Researcher: The target is proteasome activator complex subunit 2.

Target sequence: MAKPCGVRLSGEALKQVDVFRQNLFQEAEEFLYRFLPQKIIYLNQLLQEDSFNVTDLNSLRAPLDIPIPDPPPKDDEMETDKQEKKEVPKCGFLPGNEKVLALLALVKPEVWTLKEKCILVITWIQHLIPKIEDGNDFGVAIQEKVLERVNAVKTKVEAFQTTISKYFSERGDAVAKASKETHVMDYRALVHERDEAVYGDLRAMVLDLRAFYAELYHIISSNLEKIVNPKGEEKPSMY

Starting minibinder sequence: MSREEIRAELYRLIAELAEYLGESDEDVQVLKFNADNGGFISRFLFEDLAEKAKDRPALRARLQRVWEEYKQQ

Folding the sequences together gives this model.
């Protein structure tokens, strides 16, 4: 608890703290000036692909392998058919929409990645907030504003994960209903409407992910000095 | 060198790197992104580009010169 006059131990402790700080700073620079640009560039390329620029939404439809029932028999013919207790064949395996699943395979990892990066940024900034209050709060106010913005991004990204989960639940329910009420064509149409809607949602998510990375790049880079050293220079920089 | 001169040299370097490595090269694109947006360009990016340009000694030397001027800003 005394002042560090133990140069042997203080020297080694200071070296380890300095290495830890250098590693954190290096990780922040690589995140900010390499990872973020790479992701923005990649998401731009993704948005240029034909699969994200569908002009005919009917091309997104997957076949529904649900038999269309025959018309009911005429009244005088119904009595003969009731003598046969033949089981109607059940639907086989009903797969998902392969085109939508391919898009989900591209988007879902990107949603997860940004969420994880938001958590890392939040943790990083929280470690940089000073524990000692001395009335010089301008830099800490900047750190807290940046945290608020990053948390807002994280919350929006979590909503995307919910949207993806709901797609599977709601499509599954729609397919189950269509396979049970096979004579009601609207339940088949509902499956296709779900697929068209989630296509639009997935495209909007990619647009939003790109915007979120651009927002993080600008917010963090514009305030980096105050994020790292909140008690240093007096610079009024708020985004 | 002045900031304006360094910036001009950086864009000449980007153009030469794009010609040699291709406009779709990931590191060239990141270099251009940060130059366009006033972002910091890390030494690791310059080191990776220098390795990619190892067969072009004049380009590699220009890359090293631009980095030395850049980091002193």
């Amino acid at each position: 608890m005394a002042k560090p006059c133990g140069v042997r131990l203080s020297g080694e402790a200071l070296k380890q703290v300095d290495v830890f700080r250098q590693n954190l700073f290096q990780e922040a620079e690589e995140f900010l000036y390499r990872f973020l640009p790479q992701k923005i560039i990649y998401l731009n390329q993704l948005l240029q692909e034909d699969s994200f620029n569908v002009t005919d939404l009917n091309s997104l439809r997957a076949p529904l392998d649900i038999p269309i029932p025959d018309p009911p028999p005429k009244d005088d013919e119904m009595e003969t058919d009731k003598q046969e207790k033949k089981e109607v064949p059940k639907c086989g395996f009903l797969p998902g929409n392969e085109k939508v699943l391919a898009l989900l395979a591209l988007v879902k990892p990107e949603v997860w990645t940004l969420k994880e990066k938001c958590i890392l940024v939040i943790t990083w900034i929280q470690h940089l907030i000073p524990k000692i209050e001395d009335g010089n709060d301008f830099g800490v106010a900047i750190q807290e504003k940046v945290l608020e913005r990053v948390n807002a991004v994280k919350t929006k990204v979590e909503a995307f994960q919910t949207t993806i989960s709901k797609y599977f639940s709601e499509r599954g329910d729609a397919v189950a209903k269509a396979s049970k009420e096979t004579h009601v064509m609207d339940y088949r149409a509902l499956v296709h409407e779900r697929d068209e809607a989630v296509y639009g949602d997935l495209r909007a998510m990619v647009l939003d992910l790109r915007a979120f990375y651009a927002e993080l790049y600008h917010i963090i880079s514009s305030n980096l000095e105050k994020i790292v050293n909140p008690k240093g220079e007096e610079k009024p920089s708020m985004y | 060198m002045s900031r304006e001169e360094i910036r001009a040299e950086l864009y000449r370097l980007i153009a030469e790197l794009a010609e040699y490595l291709g406009e779709s090269d990931e590191d060239v694109q990141v270099l251009k992104f940060n130059a366009d947006n006033g972002g910091f360009i890390s030494r690791f990016l310059f080191e990776d580009l220098a390795e990619k340009a190892k067969d072009r000694p004049a380009l590699r030397a220009r890359l090293q010169r631009v980095w030395e001027e850049y980091k002193q800003q």

Modeller: All structures and effects on binding here are computed, with none measured in an assay.

Researcher: Should the binder changes L to I at position 13 and F to Y at position 44 go into affinity maturation?

Modeller: Yes; they are predicted to boost binding, and this mutant becomes the working design. Position 13, in helix 1, has no lasting target contact either way. In helix 3, F44 rests against target Q26 and E30, whereas Y44 keeps the E30 packing and adds a backbone hydrogen bond to it. Binder S42 also gains packing against E30, while R43 bonds to E30 through its backbone and meets target Q26. A better fit around E30 may explain the gain, though neither change is isolated.

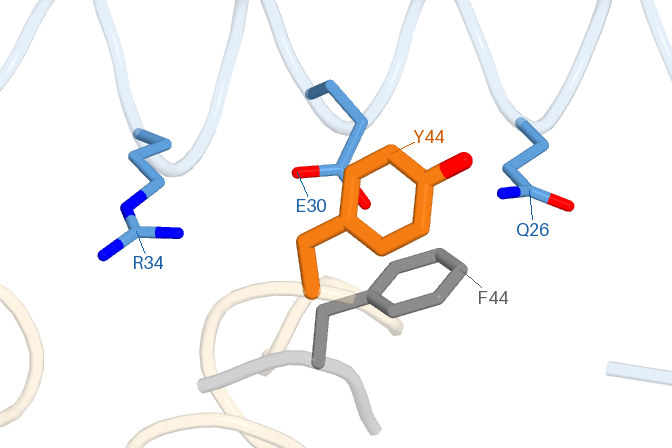
F to Y at binder position 44, with the old side chain gray, the new one orange, and target Q26, E30 and R34 blue. These views use one predicted model apiece and draw its polar contacts as dashes; the discussion ignores those that don't recur across predictions.

Researcher: Do F to Y at position 40 and Y to R at position 44 improve recognition of the target?

Modeller: Yes, predicted recognition improves, and both join the working design. In the binder's loop, Y40 lies against target Y33, which F40 only grazes. R44 keeps the backbone bond and packing with target E30, while binder R43 leaves target Q26. Arginine may suit the acidic E30, but this pair alone cannot assign credit.

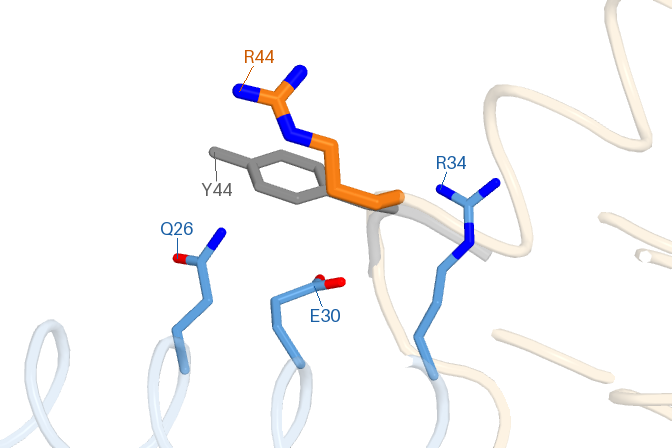
Y to R at binder position 44, with target Q26, E30 and R34.

Researcher: How does reverting Y to F at position 40 alter the interaction?

Modeller: It leaves the predicted interaction about the same, so Y40 stays. Contact with target Y33 fades again without evident cost, suggesting that R44 supplies the previous gain.

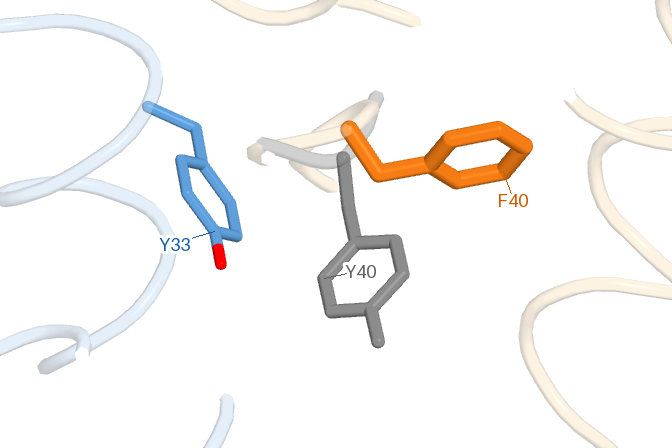
Y to F at binder position 40, with target Y33.

Researcher: Do S to M at position 42 and R to L at position 44 weaken or strengthen the grip?

Modeller: They weaken the modelled grip and are dropped. Loop residue S42 hydrogen-bonds to target E30; methionine only lies against E30 and Y33. L44 merely brushes target R34, and the backbone bonds from binder positions 43 and 44 to E30 vanish. Losing these polar partners for the carboxylate probably explains the decline.

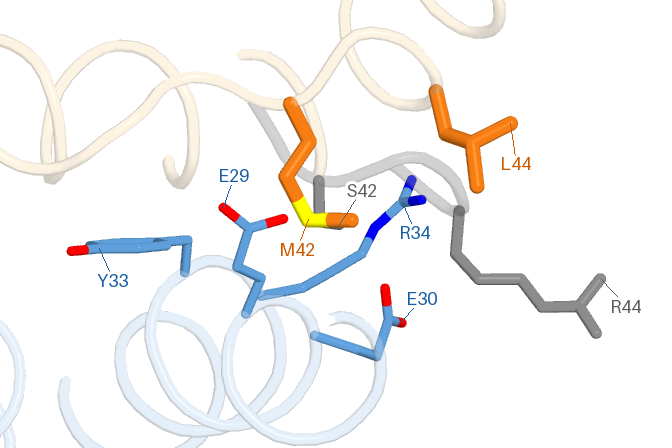
S to M at binder position 42 and R to L at 44, with target E29, E30, Y33 and R34.

Researcher: Does V to I at position 30 compromise binding relative to the working design?

Modeller: No, predicted binding matches it, and V30 stays. Either side chain sits against target P37 and Q38 from helix 2, so the extra carbon appears to add little.

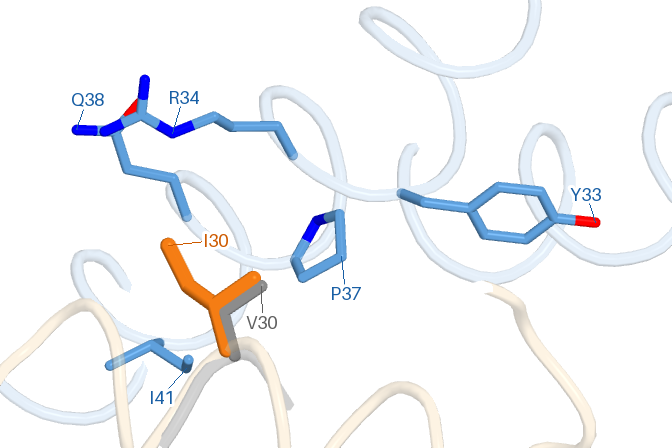
V to I at binder position 30, with target P37, Q38 and nearby residues.

Researcher: Should N to Y at position 37 go into affinity maturation?

Modeller: No; it is expected to undermine binding. N37, in helix 2, nestles against target Y217 and H218, while tyrosine hardly reaches Y217. Binder N34 also loses its packing with target Y33, and R43 its backbone bond to target E30. The ring may be too bulky here.

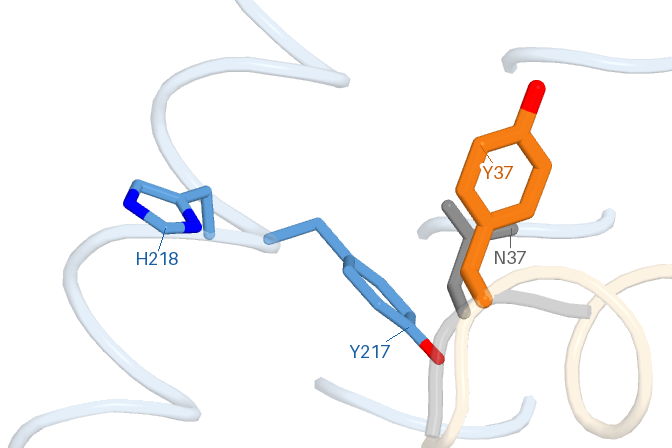
N to Y at binder position 37, with target Y217 and H218.

Researcher: Do D to G at position 27 and R to E at position 43 improve recognition?

Modeller: No, predicted recognition worsens, so neither is kept. Glycine removes a salt bridge from helix 2 to target R34, and binder positions 43 and 44 lose their backbone bonds to target E30, which may repel the new glutamate. Added packing of binder F33 with target I41 and binder Y40 with target E29 does not compensate. Either change could be responsible.

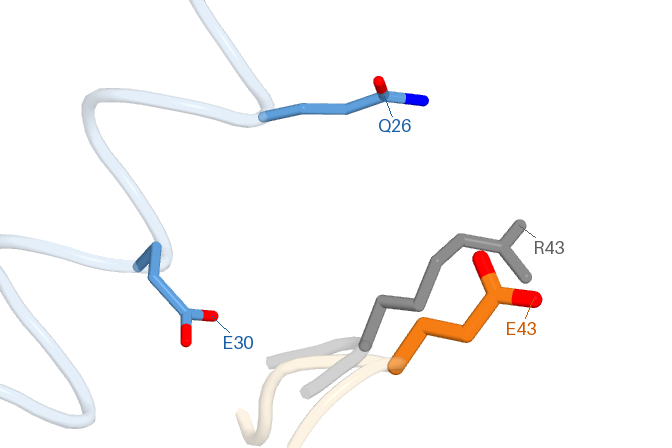
R to E at binder position 43, with target Q26 and E30.

Researcher: How do D to F at position 27 and N to T at position 34 alter the interaction?

Modeller: The predicted interaction is greatly diminished, and both are rejected. In the working design, D27 pairs with target R34, while N34 in helix 2 packs against target Y33 and hydrogen-bonds to its backbone and to Y217. The mutant cannot be placed reliably on the target, so there are no new contacts to interpret.

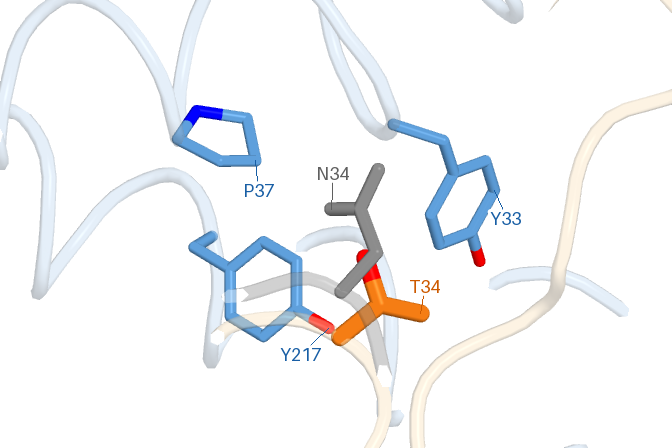
N to T at binder position 34, with target Y33, P37 and Y217.

Researcher: Do N to L at position 34 and Y to F at position 40 weaken or strengthen the grip?

Modeller: They weaken it sharply in the prediction, so the working design stands. L34 loses asparagine's hydrogen bonds and only skims target P37 and Y217, while binder S42 and R43 release target E30. F40 still meets target Y33 and is neutral alone, which points to leucine as the cause.

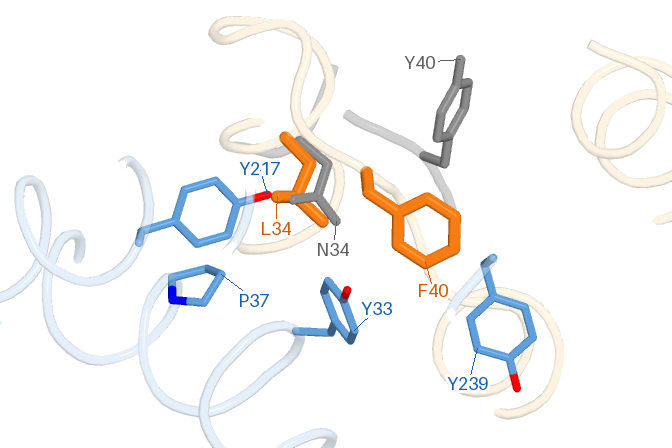
N to L at binder position 34 and Y to F at 40, with the old binder overlaid on the new pose beside target Y33, P37, Y217 and Y239.

Researcher: Do R to K at position 43 and Q to K at position 72 compromise binding?

Modeller: No, computed binding matches the working design, which stays as it is. K43 keeps the bond to target E30, understandably for a backbone contact, and adds packing with Q26. Position 72, in helix 4, has no persistent target contact with either residue.

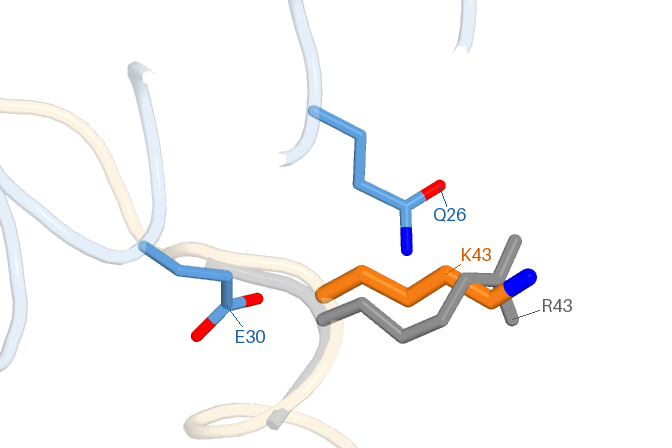
R to K at binder position 43, with target Q26 and E30.

Researcher: Should N to M at position 34 go into affinity maturation?

Modeller: No; it is predicted to undermine binding severely. Methionine lies against target P37 and Y217 but loses both hydrogen bonds. Binder F33 and N37 come off Y217, and S42 loses its bond to target E30. New contacts, including a salt bridge from binder R44 to E30, fall short; the long side chain may unsettle helix 2.

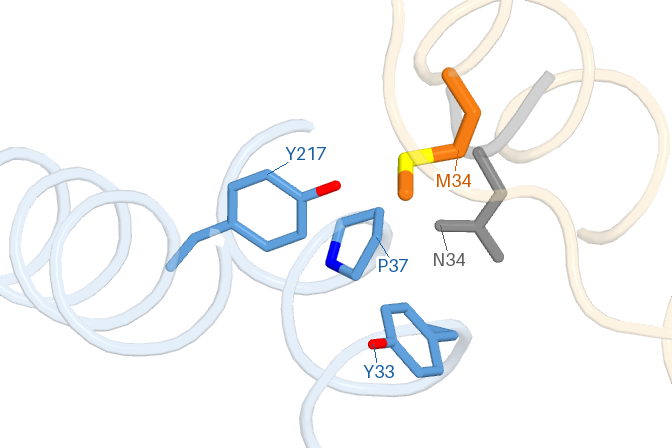
N to M at binder position 34, with target Y33, P37 and Y217.

Researcher: Does S to K at position 42 improve recognition?

Modeller: No, modelled recognition is far worse, and S42 stays. Lysine forms a salt bridge with target E30 and touches E29 and Y33, but the serine's hydrogen bond goes, as do the backbone bonds from binder R43 and R44 to E30. One charge pair seems a poor replacement for that compact network.

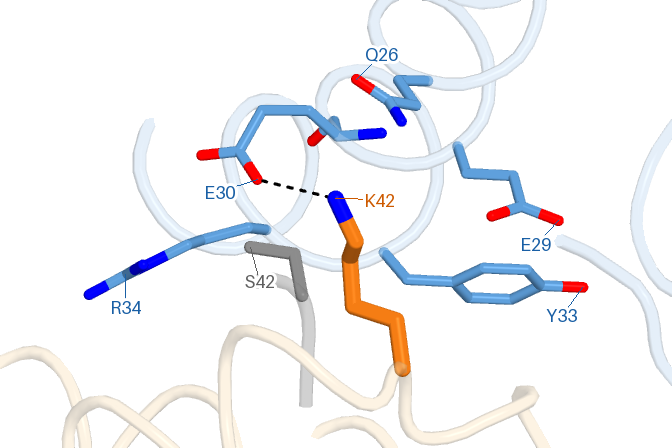
S to K at binder position 42, with target E29, E30, Y33 and nearby residues.

Researcher: How does Y to G at position 40 alter the interaction?

Modeller: The predicted interaction is enhanced, and G40 enters the working design. Packing against target Y33 dwindles to a faint touch, so the contacts do not explain the gain. Glycine might let the loop bend more comfortably.

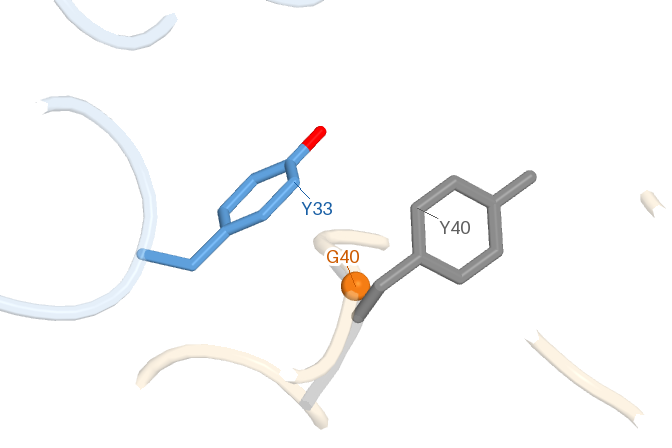
Y to G at binder position 40, with target Y33.

Researcher: Do V to I at position 30 and R to K at position 43 compromise binding?

Modeller: No, predicted binding is level with the working design, and neither is adopted. I30 retains the packing with target P37 and Q38, and K43 the backbone bond to target E30, as befits conservative changes.

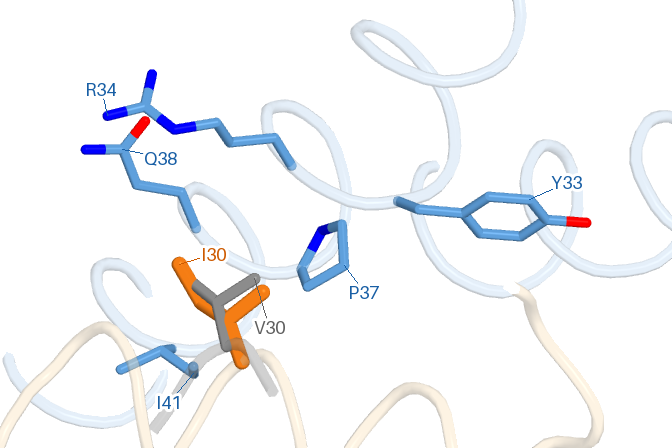
V to I at binder position 30, with target Y33, R34, P37, Q38 and I41.

Researcher: Should F to G at position 33 and N to V at position 34 go into affinity maturation?

Modeller: No; expected binding falls steeply, and no trustworthy bound arrangement emerges. Glycine removes the helix 2 ring that covers target P37, I40 and Y217, and valine cannot make asparagine's side-chain hydrogen bonds. Both losses may matter, but their shares are unknown.

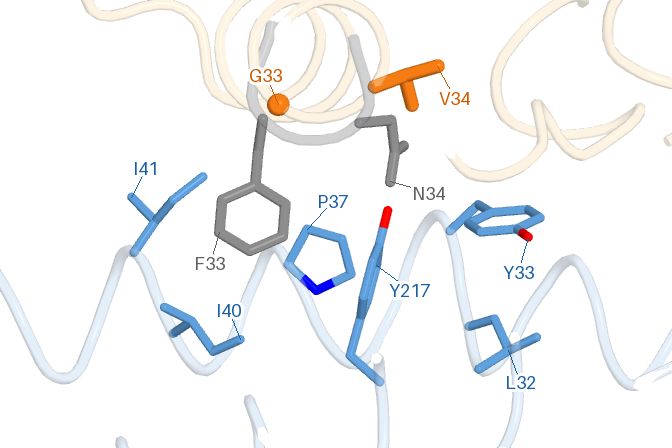
F to G at binder position 33 and N to V at 34, with the mutant overlaid on the earlier pose beside target Y33, P37, I40 and Y217.

Researcher: Does N to I at position 34 improve recognition?

Modeller: No; predicted recognition is essentially unaffected, and N34 stays. Isoleucine loses the hydrogen bonds but fits against target Y33 and Y217. Binder G38 gains a backbone bond to Y217 and L45 meets target R34, perhaps offsetting contacts lost by binder N37, S42 and R43. Asparagine's bonds thus appear replaceable when the shape fits: unlike leucine and methionine, isoleucine keeps contact with Y33.

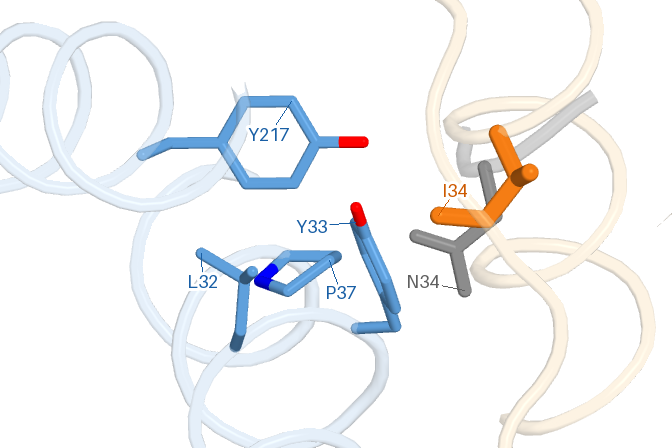
N to I at binder position 34, with target L32, Y33, P37 and Y217.

Researcher: Which design ranks best overall?

Modeller: The working design carrying I13, G40 and R44. Its predicted binding is far better than the start's, and its interface is modelled with confidence.

Final sequence: MSREEIRAELYRIIAELAEYLGESDEDVQVLKFNADNGGGISRRLFEDLAEKAKDRPALRARLQRVWEEYKQQ

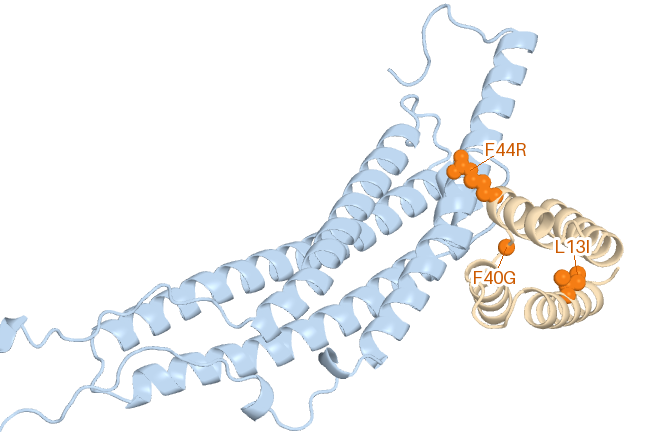
The whole final complex, with the target pale blue, the binder pale orange, and side chains that differ from the start as orange spheres.

Researcher: What does this target want from a binder?

Modeller: The predictions favor a helix that covers target P37, Q38, I40, I41 and Y217, using binder Q29, valine or isoleucine at 30, the ring of F33 and a compact N37. At 34 they favor asparagine linking target Y33 and Y217, with isoleucine an equal alternative.

Target E30 appears best served by a small hydrogen-bonding serine at binder position 42 and the backbones of 43 and 44, with arginine or lysine at 43 and arginine at 44. Glycine is preferred at 40. Binder D48 pairs with target R34, while the D27 salt bridge is absent from the final model.

The predictions argue against leucine or methionine at 34, tyrosine at 37 and lysine at 42. Methionine at 42, leucine at 44, glutamate at 43, glycine at 33, threonine or valine at 34, and glycine or phenylalanine at 27 are also suspect, though they appear only in paired changes.